# Fitting a minibinder to a MaoC-like dehydratase

How can a small helical protein cover a surface that mixes greasy side chains with acids and exposed backbone? This site on a MaoC-like dehydratase from Alphaproteobacteria poses that problem: burying nonpolar surface is favorable, but burying a polar group without a partner is costly.

Target sequence: MAGRHFDEWQVGDKLTHEIRRTVTEADNLFFTVMTHNPQPLHLDVEAARESEFGQILVNGTYTFSLMVGLSVGDTTLGTLVANLGYDKLVMPKPVFIGDTLHATSEVIALRESKSRPDTGIVTFLHEAVNQRGEVVCRCERSALLKKSA

Starting binder, 70 residues: MSLEEQLLEILDQLIEAVRRGDNAGWNQAAEAFMRVLSELEAEGFDFQSARRVQRKIAELARAMQEQQQQ

In silico complex, binder last:
């Protein structure tokens, strides 16, 4: 498995994650309903058609969840103690059904954990990018990671 | 029963569960919802052109909105 321990990261490390996901109507519908979001923009084809977008707008929190998930396999899988928080979450461009997304990650900060000396905190800048090269989601994730032996 | 008809029944179950605050009913319907959505997607079902399905989805959205106003 491809996760790295805290001491294996350096500020400025960049990854382009290999897995891509084409967002389907089923993805958006299930996620939005399961999380009890009633927004017509995400669910009601007629309301969405009348909106400035002209079609169903994919739920931005789905896009956020997908972006983080696409990053896990080669960042924190097997080394994560916990996610401490997410900051500066933005959706610069809309996502529509049929868009194919991938994710990138950059390490922008490292710090030791004073209270948990066998761990350290890595701050990742995550971005989701569509098939046109546009950033559709961005956040800063702070992850508490194990140190190697 | 066709997958589309199964989806319509599941959407009715979700609508009924949310209106009654029935968490157990919601959870049962949600499990079936995930399965049927995946099967329809695999068959290339066109959700946006399925008028009956779209009408039920809009009804579910309204039911969820109404529950949040109580």
């Amino acid at each position: 498995m491809a996760g790295r321990h805290f001491d294996e990261w350096q500020v400025g490390d960049k990854l382009t994650h290999e897995i891509r996901r084409t967002v389907t109507e089923a993805d958006n519908l299930f996620f939005t309903v399961m999380t009890h979001n009633p927004q017509p923009l995400h669910l009601d084809v007629e309301a969405a058609r009348e909106s400035e977008f002209g079609q169903i707008l994919v739920n931005g929190t789905y896009t956020f969840s997908l972006m983080v998930g696409l990053s896990v396999g080669d960042t924190t899988l097997g080394t994560l103690v916990a996610n401490l928080g997410y900051d500066k979450l933005v959706m610069p461009k809309p996502v529509f059904i049929g868009d194919t997304l991938h994710a990138t990650s950059e390490v922008i900060a490292l710090r030791e954990s004073k209270s948990r000396p066998d761990t350290g905190i890595v701050t990742f800048l995550h971005e989701a990018v569509n098939q046109r090269g546009e950033v559709v989601c961005r956040c800063e994730r702070s992850a508490l990671l194990k140190k190697s032996a | 029963m066709s997958l589309e008809e199964q989806l319509l029944e599941i959407l009715d179950q979700l609508i009924e569960a949310v209106r009654r605050g029935d968490n157990a009913g919601w959870n049962q319907a949600a499990e079936a919802f995930m399965r049927v959505l995946s099967e329809l997607e695999a068959e290339g079902f066109d959700f946006q052109s399925a008028r009956r399905v779209q009408r039920k989805i809009a009804e579910l959205a309204r039911a969820m909105q109404e529950q949040q106003q109580q």

All structures and binding effects here are computed, not measured, and may be mistaken. Each mutant is built from, and compared with, the best design so far. Replacements are always in the binder.

## M34G and Q65M

Binder M34, in helix 2, rests on target F30. Q65, in helix 3, lies against target P38 and hydrogen-bonds to its backbone. What happens when both change?

Result: The pair is predicted to strengthen binding and is kept. G34 hardly reaches F30, while M65 stays on P38 without the hydrogen bond. Methionine may suit the nonpolar proline ring, but neither replacement can be credited alone.

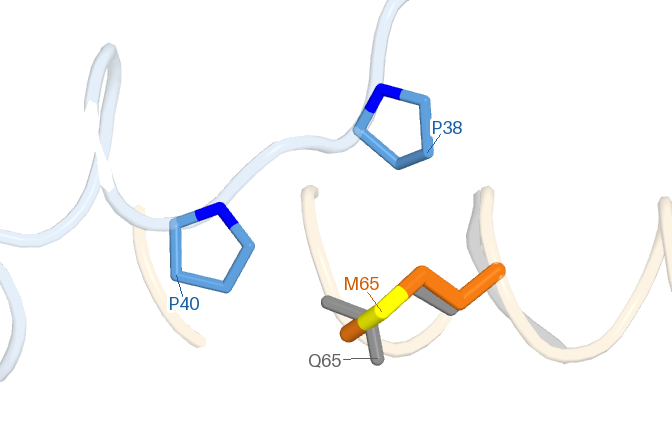
Q65M near target P38 and P40, with the old side chain gray, the new one orange and target residues blue. Each close-up shows one of several predicted models, with close polar atoms joined by dashes; the text goes by what most predictions agree on, which may be fewer bonds.

## E41F and Q54E

Binder E41, in helix 2, hydrogen-bonds to target T24 and touches A26, near acidic D27. Q54, in helix 3, meets target V45. How does relocating a negative charge fare?

Result: This mutant is expected to be a much weaker binder and is dropped. It cannot be placed reliably on the target. Phenylalanine cannot make the T24 bond, and E54 may repel target E46.

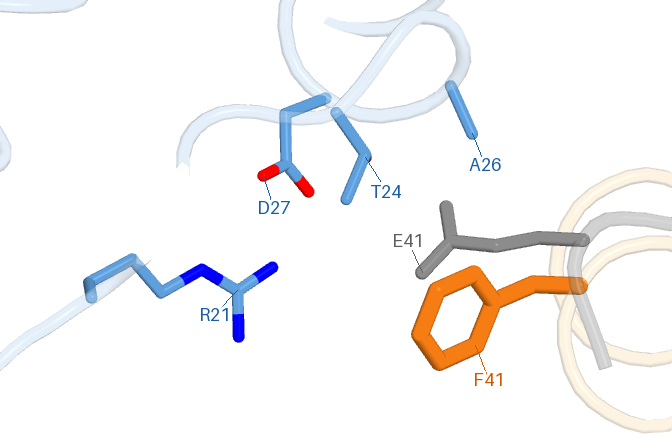
E41F beside target T24, A26 and D27.

## I57R and A61S

In helix 3, I57 touches target L29 and L43, and A61 touches L43. What do polar side chains do here?

Result: Predicted binding is about the same, so neither is kept. R57 forms a salt bridge with target E25 and bonds to the L43 backbone, while S61 bonds to the P38 backbone. Binder F47 loses its backbone bond to E25, possibly offsetting these gains.

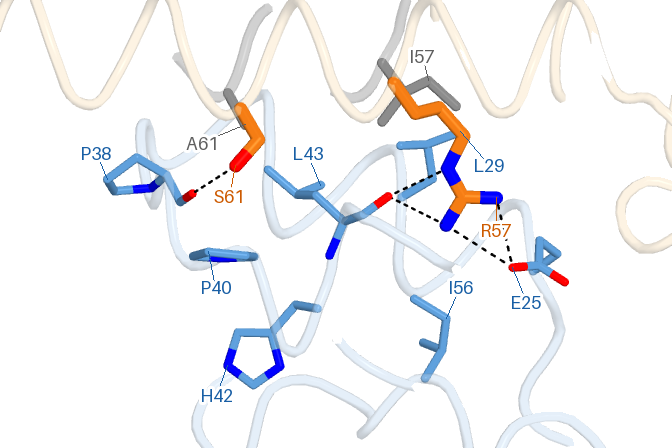
I57R and A61S among target E25, L29, P38 and L43.

## L14M

L14, in helix 1, only grazes target V33. Does a longer, flexible side chain matter?

Result: Little change in binding is expected, and L14 stays. M14 reaches V33, and binder W26 and F33 pick up target M34, but these contacts apparently add little.

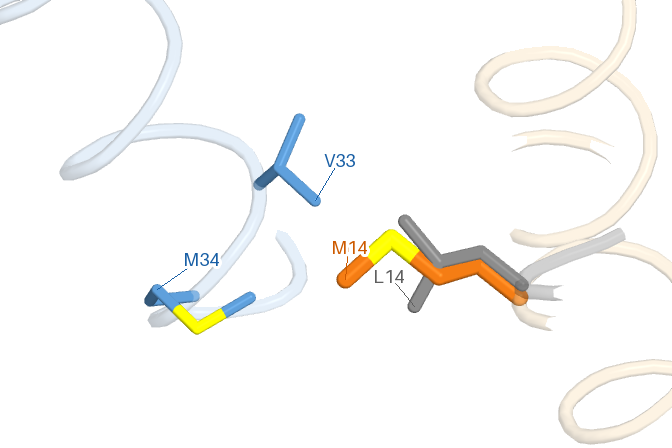
L14M near target V33 and M34.

## F33L and M65F

Binder F33, in helix 2, covers target L29, F30 and V33, while M65 meets P38. What if the first loses a ring and the second gains one?

Result: The replacements are predicted to weaken binding and are discarded. L33 no longer reaches L29, though F65 still touches P38. The binder's loop residues F47 and Q48 also lose hydrogen bonds to target E25. Reduced coverage of the nonpolar patch may contribute.

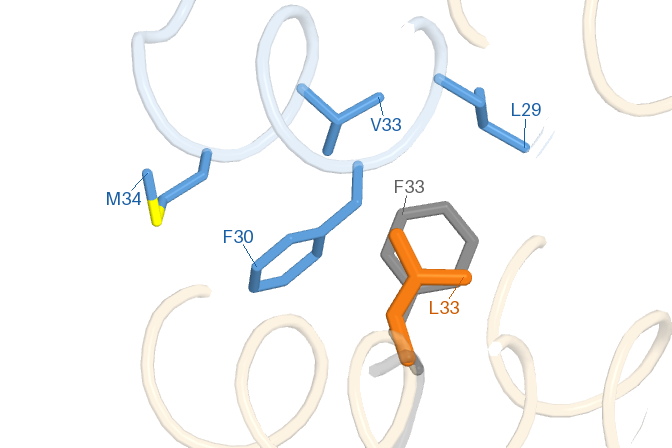
F33L facing target L29, F30 and V33.

## L37V and F47N

L37, in helix 2, contacts target L29 and F30. F47 lies against target E25 and bonds to it through the backbone. What follows from shrinking both?

Result: The changes are expected to hurt greatly and are left behind. No dependable bound structure emerges, perhaps because both remove nonpolar surface.

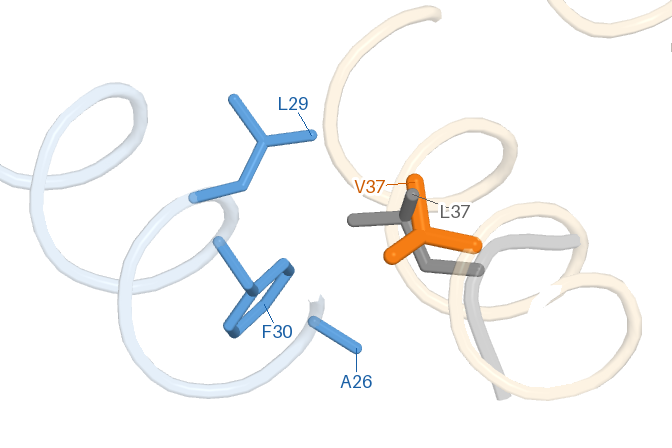
L37V near target A26, L29 and F30.

## Q54R and I57R

Q54 sits on target V45, and I57 on L29 and L43. How do arginines fare at both positions?

Result: A stronger binder is expected, and this becomes the best design so far. R54 pairs with target E46 despite nearby target R49. R57 pairs with E25 and bonds to the L43 backbone. Both retain the old packing, so arginine's long stem probably covers nonpolar surface while its tip reaches an acid.

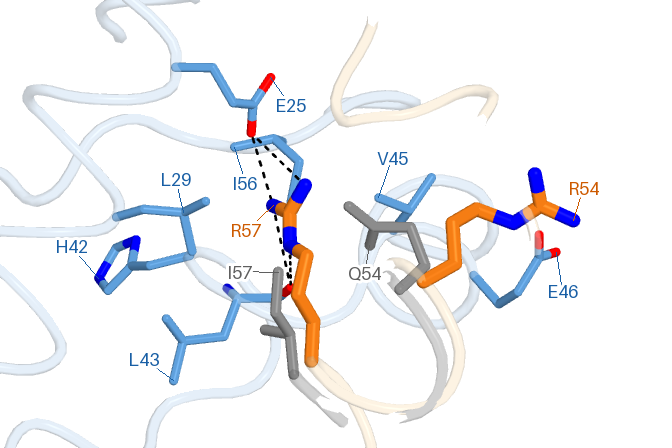
Q54R and I57R with target E25, L29, L43, V45 and E46.

## E41H and M64H

E41 bonds to target T24, while M64, in helix 3, spans target H36, N37 and P38. Can histidine stand in for both?

Result: Binding is predicted to weaken sharply, so both are rejected. H41 touches T24 without bonding, and H64 retains only P38. Binder M65 leaves P38 and P40, and Q68 loses its bond to the H36 backbone, suggesting that helix 3 loosens from this target loop.

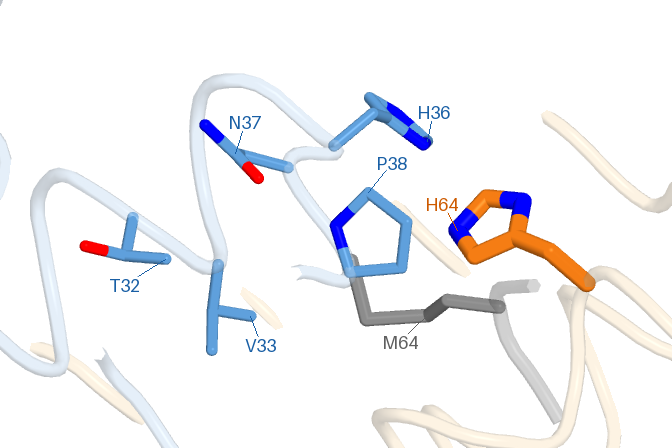
M64H beside target H36, N37 and P38.

## F47L and M65V

F47 touches target E25 and L29, and M65 touches P38 and P40. What do smaller nonpolar residues do?

Result: This mutant is expected to bind far more weakly and is set aside. L47 trades L29 for A26, and V65 loses P40. Shorter reach may be responsible, though the two effects cannot be separated.

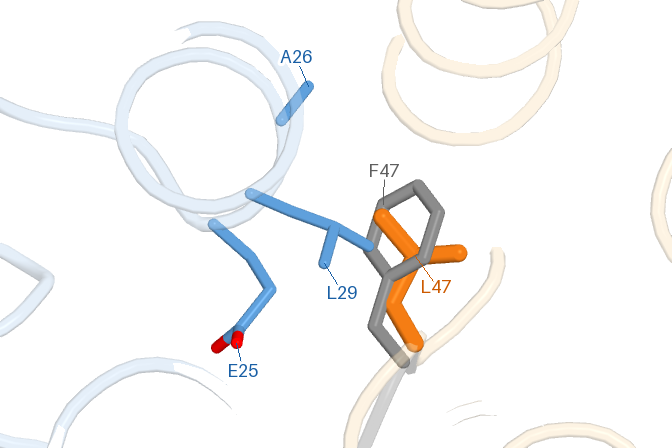
F47L near target E25, A26 and L29.

## A30L

A30, in helix 2, touches target M34. How does a larger side chain fare?

Result: The replacement is predicted to strengthen binding greatly and is carried forward. L30 contacts target F30 as well as M34, and binder L37 gains target A26. Leucine probably fills nonpolar space that alanine leaves empty.

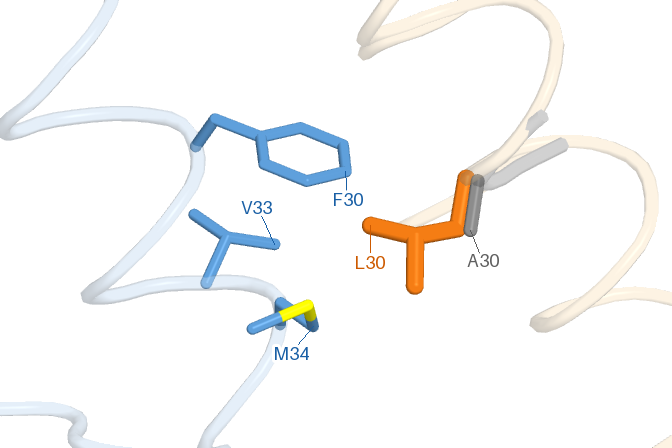
A30L facing target F30, V33 and M34.

## E41I and A58G

E41 bonds to target T24 and touches A26. A58, in helix 3, rests on target D44. What do isoleucine and glycine bring?

Result: They are expected to hurt badly and are not kept. I41 preserves the packing but not the bond, G58 scarcely meets D44, and binder Q48 loses target E25 and V45. Glycine may also destabilize the helix.

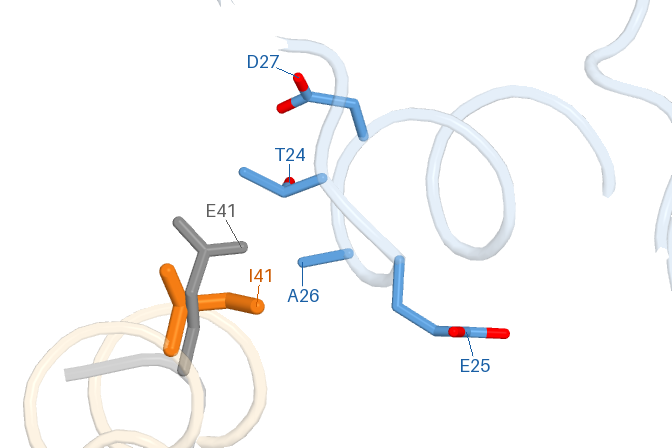
E41I beside target T24, A26 and D27.

## L14K and F33M

L14 brushes target V33, and F33 covers L29, F30 and V33. What happens with a charge at one and a flexible chain at the other?

Result: Much weaker binding is predicted, and both are dropped. The binder's position becomes uncertain. Lysine may disturb the binder's own packing, and methionine lacks phenylalanine's broad face.

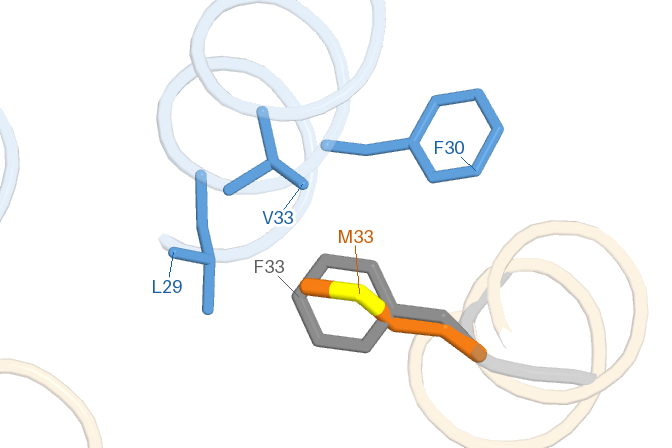
F33M near target L29, F30 and V33.

## R54E and A61I

R54 touches target V45 and pairs with E46, while A61 meets L43. How do charge reversal and added bulk combine?

Result: A far weaker binder is expected, so neither stays. E54 loses the salt bridge. I61 adds target P38, P40 and D44, but binder R57 loses its packing on L43. Charge repulsion, crowding or both could explain this.

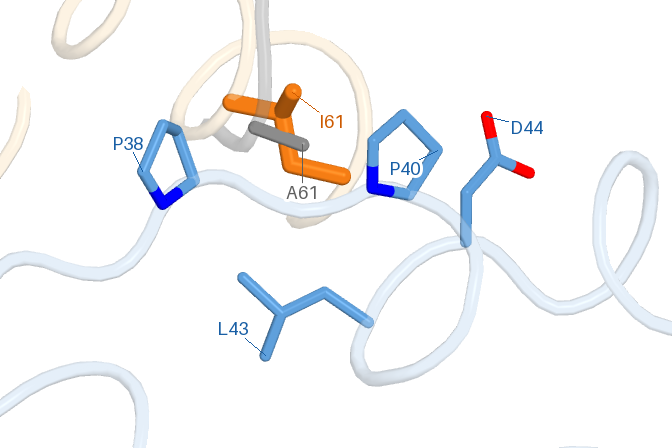
A61I among target P38, P40, L43 and D44.

## E41F and A58N

E41 bonds to target T24, and A58 sits against D44. Is there room for larger residues?

Result: The pair is predicted to weaken binding severely and is discarded. As with the earlier F41 mutant, no trustworthy complex appears. That casts suspicion on phenylalanine, although asparagine could also crowd D44.

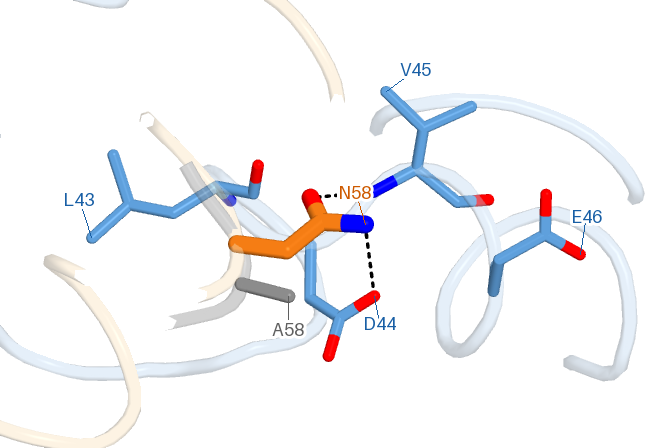
A58N near target L43, D44, V45 and E46.

## A61S and M65A

A61 touches target L43, and M65 lies across P38 and P40. What comes of adding a hydroxyl and trimming the methionine?

Result: Binding is expected to stay roughly level, and the best design so far stands. S61 bonds to the P38 backbone, while A65 loses P40. These effects may cancel, or both may be small.

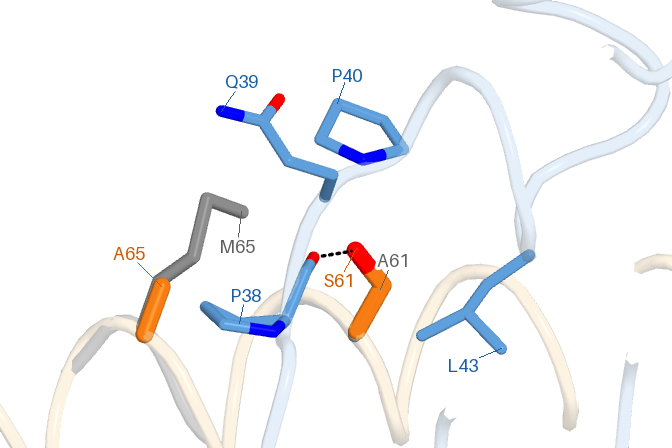
A61S and M65A beside target P38, P40 and L43.

## E41D, Q48R and R57L

E41 bonds to target T24. Q48 bonds to E25 and touches V45. R57 pairs with E25 and contacts L29 and L43. How does this combination fare?

Result: It is expected to hurt substantially and is rejected. D41 keeps the T24 bond but lies near target D27. R48 merely brushes target Q55, and L57 retains only L29. Leaving E25 without these polar partners is a plausible cause.

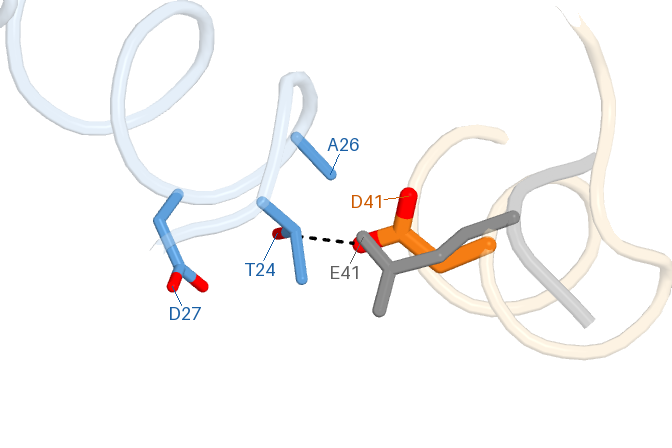
E41D near target T24, A26 and D27.

## V18A, R35S and A61S

V18, in helix 1, and R35, in helix 2, make no lasting target contact. A61 touches target L43. What do these replacements do together?

Result: They are predicted to strengthen binding, and all are kept. S61 bonds to the P38 backbone, while A18 and S35 stay off the interface. Binder L37 loses target A26, and L60 loses V33. Earlier S61 mutants make the same bond without a predicted gain, so contacts alone do not explain this one.

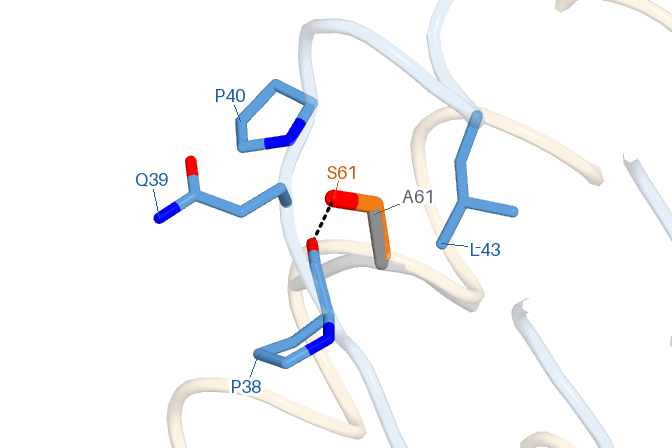
A61S beside target P38, P40 and L43.

## L37F, Q48S and R54A

L37 contacts target L29 and F30, Q48 bonds to E25, and R54 pairs with E46. What if the first grows and the others shrink?

Result: This mutant is expected to be a much weaker binder and is not adopted. Its binding arrangement is unresolved. The shortened side chains probably cannot reach the acids, and phenylalanine may crowd the patch.

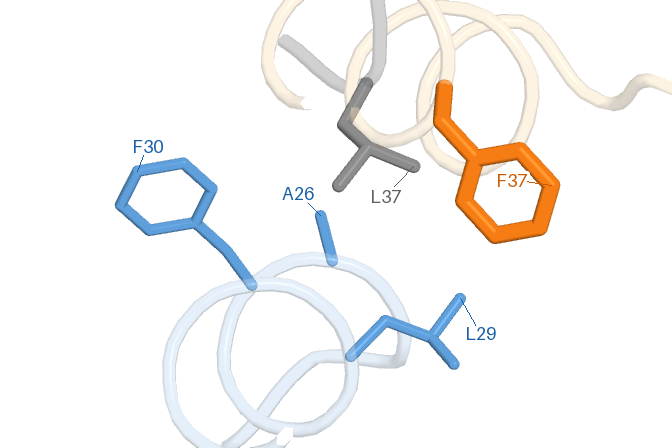
L37F laid onto the earlier design's pose, near target A26, L29 and F30.

## The overall best design

The best design carries V18A, A30L, M34G, R35S, Q54R, I57R, A61S and Q65M. It has a confidently modelled interface and is predicted to bind much more strongly than the start.

Final sequence: MSLEEQLLEILDQLIEAARRGDNAGWNQALEAFGSVLSELEAEGFDFQSARRVRRKRAELSRAMMEQQQQ

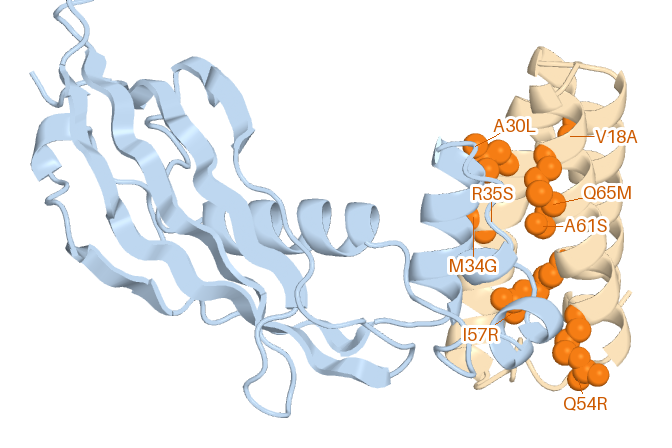
The final complex, with the target pale blue, the binder pale orange and side chains that differ from the start as orange spheres.

## What this target wants

The predictions favor nonpolar coverage of target L29, F30, V33 and M34 by binder W26, L30, F33 and L37, with F47 alongside. Leucine at 30 has the clearest support, since its gain comes from a lone replacement.

Around that patch, they favor long polar side chains: arginines at 54 and 57 for target E46 and E25, glutamine at 48 for E25, and glutamate at 41 for T24. Small residues fit at 58 and 61. Binder M64, M65 and Q68 follow the target loop from H36 to P40, where S61 and Q68 bond to the backbone.

The predictions argue against an acid at 54, bulk at 61, smaller side chains at 33 or 47, and replacing L37 or E41. These cautions all come from combined replacements, so each individual position remains less certain.